A leucine closes the chain of the target, the major MR/P fimbria protein of Enterobacterales, at the tip of a strand along which a 93-residue minibinder lies. All structures and binding outcomes here come from computation, not measurement.

Target: MLKKMMLMSAVATLCTGLSSVYAADPTPDPSPGVVDQGSGKVDFTGSVIDAPCSVDANDGKPVDLGSTSLQSLKDGVTNPKSFNINLKNCNIGDATKSKTVYITFTGSGAYEPTGNNPNILGVTGSAQNVGIILQNGSSQQITLGKTFPVREIKNGNQDLPFAAYVTRVGTADPVPGQFFSTANFTLTYL

Starting binder: GFREEMRRQAEEADRQAGPGELNKFRIRAYQMTPLEALADKLEILAELMAEYEEALRRGLGADTPEGRAQYRDWQRKYREFRRQYEEEKRRQQ

Computed backbone of the complex, before any changes:
Amino acid sequence: MLKKMMLMSAVATLCTGLSSVYAADPTPDPSPGVVDQGSGKVDFTGSVIDAPCSVDANDGKPVDLGSTSLQSLKDGVTNPKSFNINLKNCNIGDATKSKTVYITFTGSGAYEPTGNNPNILGVTGSAQNVGIILQNGSSQQITLGKTFPVREIKNGNQDLPFAAYVTRVGTADPVPGQFFSTANFTLTYL
Amino acid sequence: GFREEMRRQAEEADRQAGPGELNKFRIRAYQMTPLEALADKLEILAELMAEYEEALRRGLGADTPEGRAQYRDWQRKYREFRRQYEEEKRRQQ
């Protein structure tokens, strides 16, 4: 029962046919079309996307919602945690002009008998019957999937303020446990 | 549309969360393609114009020089971004 282990690499080669194959390497370095640079194309559409800022959220860290007691959840007591969306090195050109930044938060809504609730971000993990409410900078609740204006922006660095807190979903008692969630956002400058 | 894809990506990220992310909430910027970004601008402008038109119909004080100027600006931007959208669409196909 001897070894074909040294032939394993040769077996892969044999699938293609022959040893003479060594010469003409079929080095398909199929870089995503970009490698095929026979045409240094110059597009006048280079700034079709108006993306005047570098963007980060909460300085690149998850928002830590901490622990919330069962009694607080049942009583509707909230403990909002602030976070920012960081706009860095914004360049909107002429300093006498302004752009309004619009935001949409998206994520899976918490499940209720009527379907996903776009007012409450759903969570995963061992905690049950809880979700996350997002708030704008005026502590007003944010609806997932709905676009709204945040502020006029300027050149330079700026933070967009938000907050989030854990809340009860439905009428069943919350089940203690750990949770995690993710929301995406888009920014549009008009 | 891409908003549905964004939501699906968030759900997948949640399923893949590791132990160090417990009791945490992640927020991610979605990177739109050129065509997606133009489509998003058009959608927002259409909503703004529709809201203004509804306010006019309901007599909610929208018929002011400032409101009319804003509406014309939205119309101008909409035409421009629609032109860019069609051009970008052709460039990709």

Each mutant is compared with the parent, the best design so far. Mutations are always in the binder, and the residues they touch are the target's.

## Mutant 1

Do A to H at position 10 and A to M at position 29 compromise binding? A10 rests on target T182, and A29 on F185.

Prediction: No, binding is intact, and the parent stays. H10 hydrogen-bonds to target T106 and touches N184, while M29 adds V55. Both sites seem to have spare room.

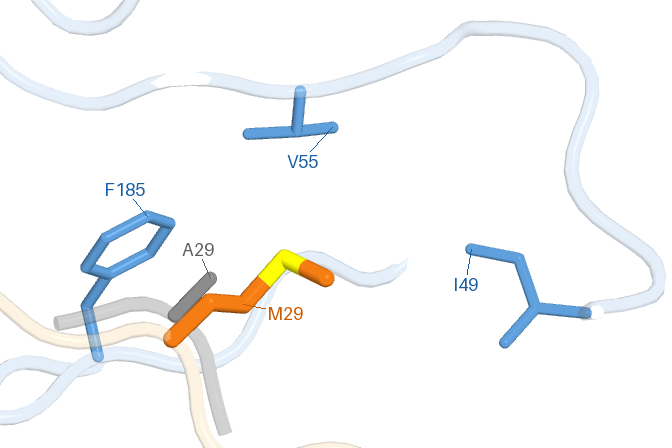
A to M at position 29 near target I49, V55 and F185, with the old side chain gray, the new one orange and the target blue. Dashes in these pictures mark polar contacts in a single prediction; only those that persist from model to model count as bonds in the text.

## Mutant 2

Do P to Y at position 34 and L to F at position 45 cost any binding? P34 grazes target V48 and I49; L45 sits against L190.

Prediction: Yes, binding weakens, so both are dropped. Y34 still only skims the target and F45 keeps L190, so the contacts leave the loss unexplained.

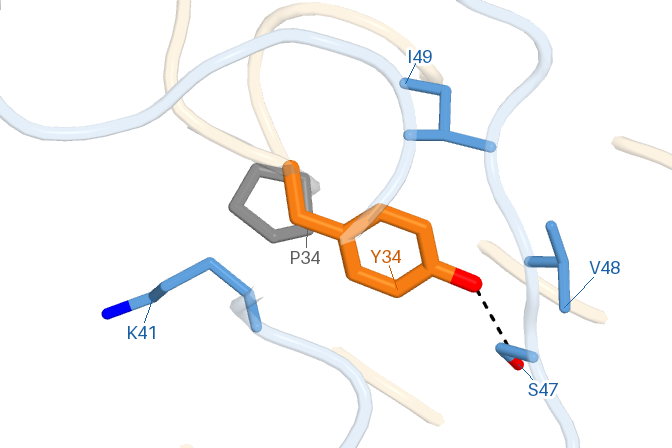
P to Y at position 34, with target K41, S47, V48 and I49.

## Mutant 3

Do R to Y at position 28 and T to D at position 33 hurt or help? R28 touches target T182 and pairs its backbone with A183 and F185; T33 brushes I49.

Prediction: They hurt, and the parent stays. Y28 keeps the same partners and D33 hardly reaches the target. The binder shifts, but no clear cause emerges.

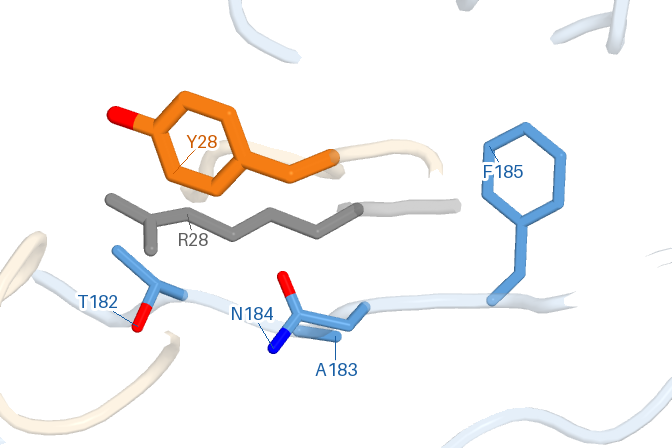
R to Y at position 28, with target T182 through F185.

## Mutant 4

Do M to Q at position 6 and D to Q at position 40 compromise binding? M6 lies across target T106 and N184 through T186; D40 hydrogen-bonds to T188.

Prediction: They don't; they strengthen it, and this mutant becomes the parent. The binder repositions, leaving Q6 without a steady partner and Q40 against target T188. Neutral, polar side chains may suit this threonine-rich face, though neither mutation can be credited alone.

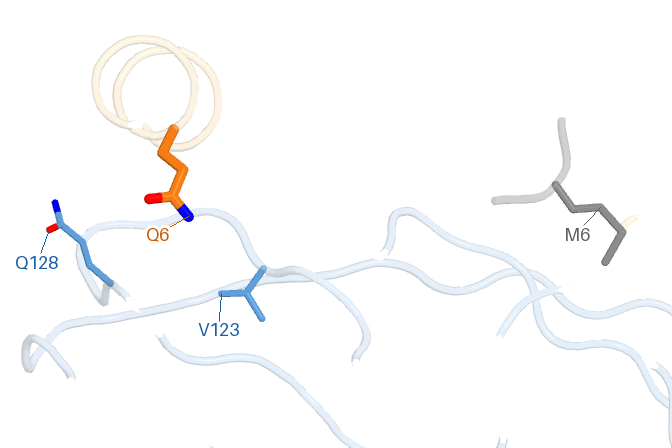
M to Q at position 6, with target V123 and Q128 and the old binder overlaid on the new pose.

## Mutant 5

Is there a binding cost to E to K at position 21 and A to G at position 29? E21 skims target P62, F179 and F180; A29 rests on F185.

Prediction: Yes, binding drops, and neither is kept. K21 stays peripheral, while G29 nearly loses target F185. Glycine may loosen the binder's strand and uncover that ring, although the charge reversal could also matter.

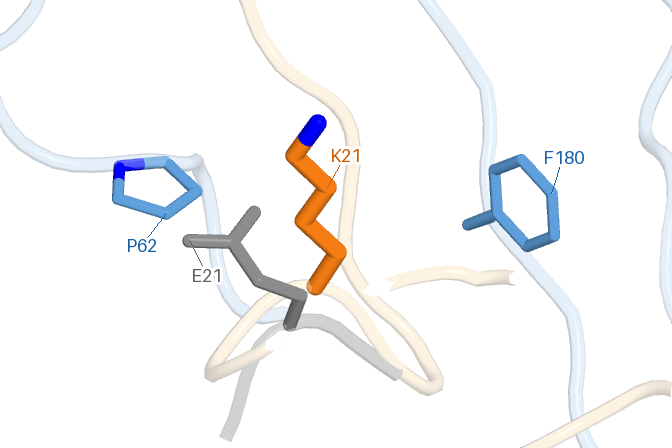
E to K at position 21, with target P62 and F180.

## Mutant 6

Do D to N at position 14 and F to V at position 25 help or hurt? In this parent D14 has no steady contact, while F25 reaches into a hydrophobic groove including target V63, L65, F83 and I132.

Prediction: They help, giving a new parent. N14 touches target T124, F180 and S181 and hydrogen-bonds to T182. V25 keeps its backbone bond to target V63 and touches L65, I132 and S181. A compact, strand-favoring valine may seat more easily, or removing the charge at 14 may be responsible.

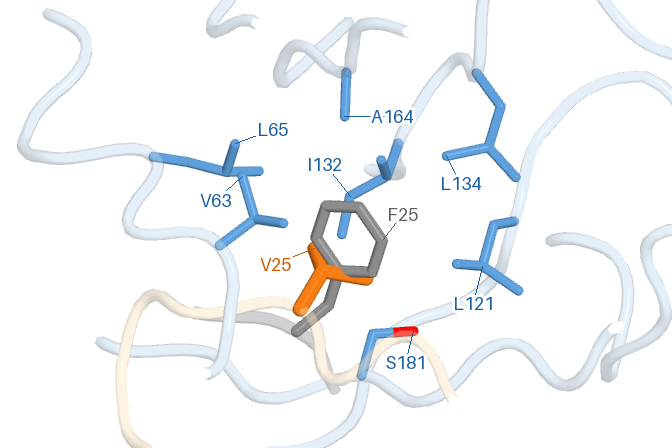
F to V at position 25, with target V63, L65, L121, I132, L134, A164 and S181.

## Mutant 7

Is binding compromised by R to Q at position 7 and A to N at position 13? R7 grazes target T106 through S108; A13 touches T182.

Prediction: No, it is intact, and the parent stands. Q7 hydrogen-bonds to the backbone of target G107 and N13 keeps T182. Contacts lost near the binder's N-terminus may offset the new bond.

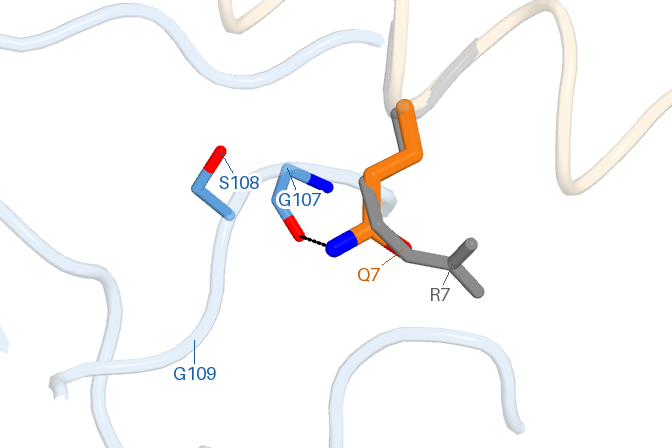
R to Q at position 7, with target G107, S108 and G109.

## Mutant 8

Do I to Y at position 44 and L to E at position 45 cost any binding? I44 nestles among target Y102, T147, T188 and L190; L45 also covers L190.

Prediction: Yes, a great deal, and both are discarded. Y44 loses target T188, and E45 hardly reaches L190. A bulky ring and a new charge probably disrupt this hydrophobic cluster.

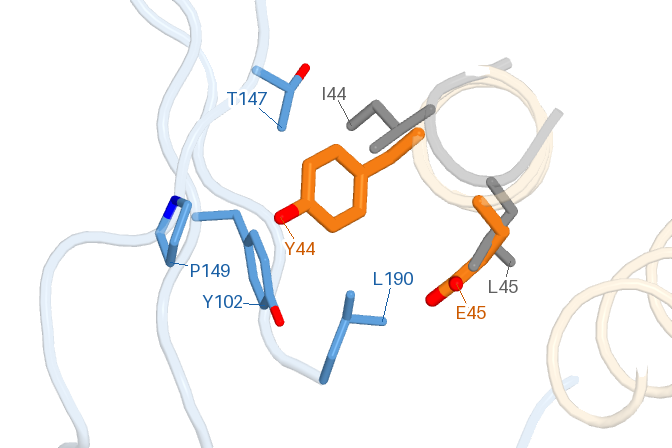
I to Y at position 44 and L to E at position 45, with target Y102, T147, P149 and L190 and the old binder overlaid on the new pose.

## Mutant 9

Do F to R at position 2 and K to H at position 24 hurt or help? F2 touches target T186; K24 lies over P62 through D64, its backbone paired with S181.

Prediction: Neither, so the parent remains. R2 has no steady contact, while H24 keeps all the lysine's partners. The ring at position 2 appears dispensable.

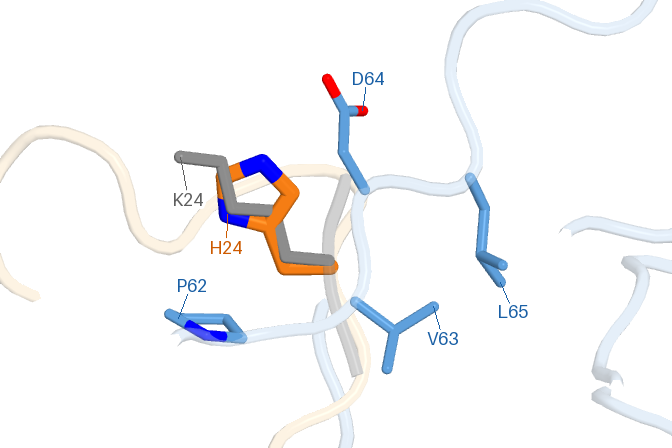
K to H at position 24, with target P62 through L65.

## Mutant 10

Do N to V at position 14 and R to Q at position 28 compromise binding? N14 hydrogen-bonds to target T182; R28 touches it and pairs with A183 and F185.

Prediction: No, binding is intact, with no change of parent. V14 loses the hydrogen bonds but still touches target T124 and F180. Q28 keeps the pairing and adds a bond to target N184. Either the asparagine's bonds matter little or Q28 compensates.

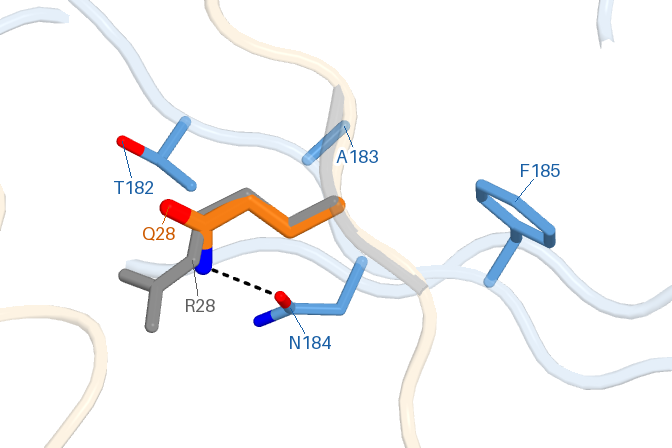
R to Q at position 28, with target T182 through F185.

## Mutant 11

Is there a binding cost to A to V at position 29 and I to S at position 44? A29 rests on target F185; I44 bridges Y102, T147, T188 and L190.

Prediction: Yes, a large one, and the parent stays. V29 adds target V55, as methionine does without evident harm, while S44 loses Y102 and only grazes the rest. Lost hydrophobic packing at 44 is the likelier cause.

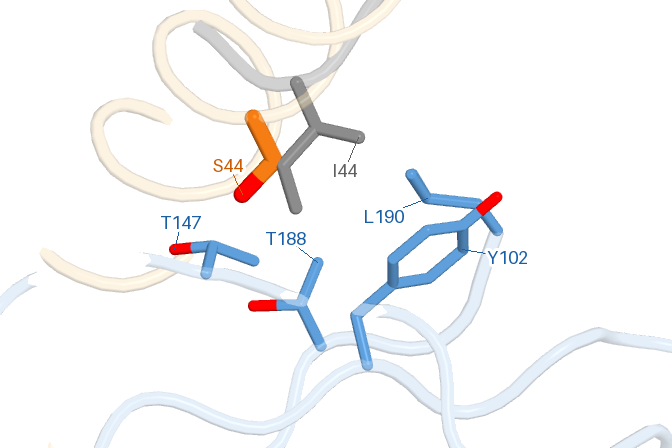
I to S at position 44, with target Y102, T147, T188 and L190.

## Mutant 12

Do N to V at position 23 and M to G at position 32 help or hurt? N23 makes backbone bonds with target L65 and F179, plus a side-chain bond to the F179 backbone; M32 touches T186.

Prediction: They hurt badly, and neither is kept. V23 still touches target Q178 and F179 but loses those hydrogen bonds, and G32 has no steady contact. The binder's strand may have lost support at both ends.

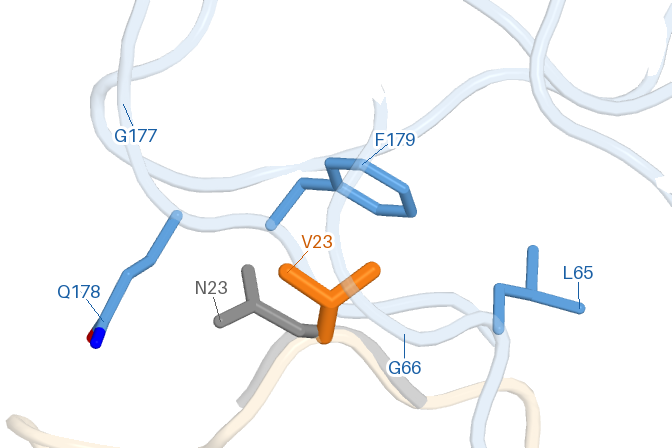
N to V at position 23, with target L65, G66 and G177 through F179.

## Mutant 13

Is binding compromised by Q to A at position 9 and E to P at position 21? Q9 brushes target N184; E21 touches F180.

Prediction: No, it is intact, and the parent carries on. Neither new residue contacts the target steadily, suggesting that the old contacts contribute little.

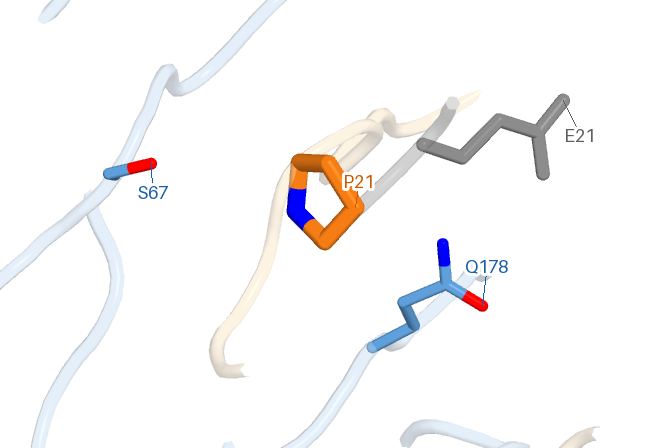
E to P at position 21, with target S67 and Q178 and the old binder overlaid on the new pose.

## Mutant 14

Do E to R at position 11 and K to F at position 24 cost any binding? E11 hydrogen-bonds to target S108; K24 covers P62 through D64.

Prediction: No cost; binding holds, and the parent stays. R11 lets go of the target, while F24 keeps P62, D64 and the backbone pairing with S181. Position 24 seems to depend more on backbone than side chain.

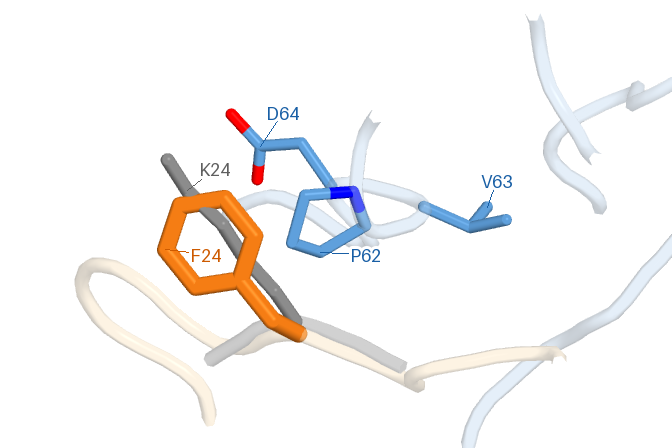
K to F at position 24, with target P62, V63 and D64.

## Mutant 15

Do R to K at position 3 and R to Q at position 7 hurt or help? R3 touches target T106 and hydrogen-bonds to G145 and T147; R7 skims T106 through S108.

Prediction: Neither, and the parent is retained. K3 keeps only the bond to the backbone of target G145, and Q7 settles against G107 and S108. This edge appears tolerant of polar swaps.

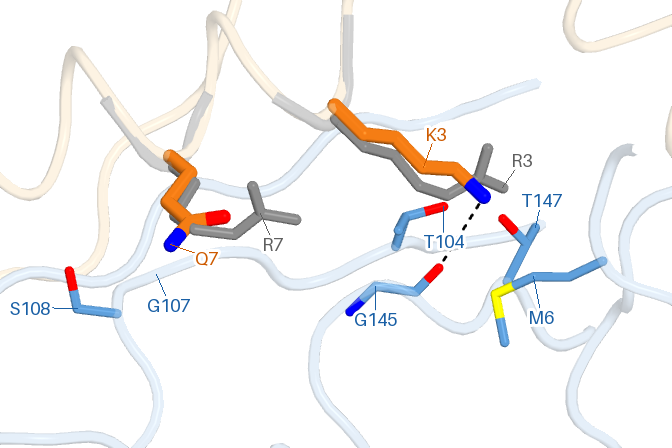
R to K at position 3 and R to Q at position 7, with target M6, T104, G107, S108, G145 and T147 and the old binder overlaid on the new pose.

## What does this target want?

The best design is mutant 6, carrying Q6, N14, V25 and Q40. It is predicted to bind far better than the start, with a confidently modelled interface.

Final binder: GFREEQRRQAEEANRQAGPGELNKVRIRAYQMTPLEALAQKLEILAELMAEYEEALRRGLGADTPEGRAQYRDWQRKYREFRRQYEEEKRRQQ

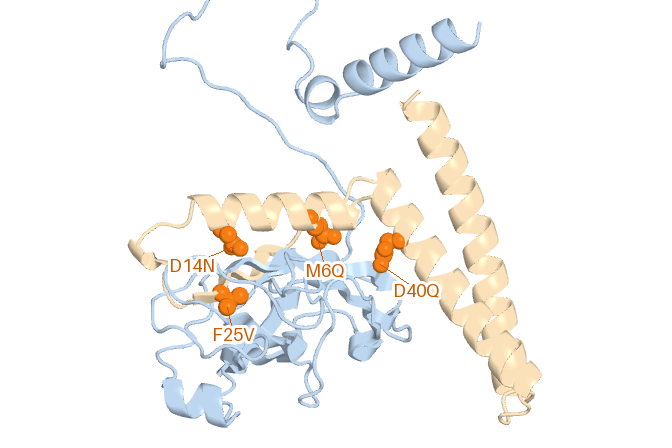
The final complex, with the target pale blue, the binder pale orange and side chains that differ from the start as orange spheres.

The predictions favor a binder whose residues 23 to 30 pair with the target's backbone along F179 through F185 and at V63 and L65. On the binder, they favor a hydrogen-bonding asparagine at 23, valine at 25 facing the groove, and hydrophobic I27 and A29 against target F185. Binder M32 covers target T186, while aliphatic I44 and L45 cluster around target L190. Uncharged residues at binder positions 6, 14 and 40 accompany the predicted gains, and positions 2, 7, 11 and 24 tolerate change.

Because mutations come in pairs, blame is uncertain. The predictions argue most strongly against tyrosine or serine at binder position 44, a negative charge at 45, valine at 23, and glycine at 32.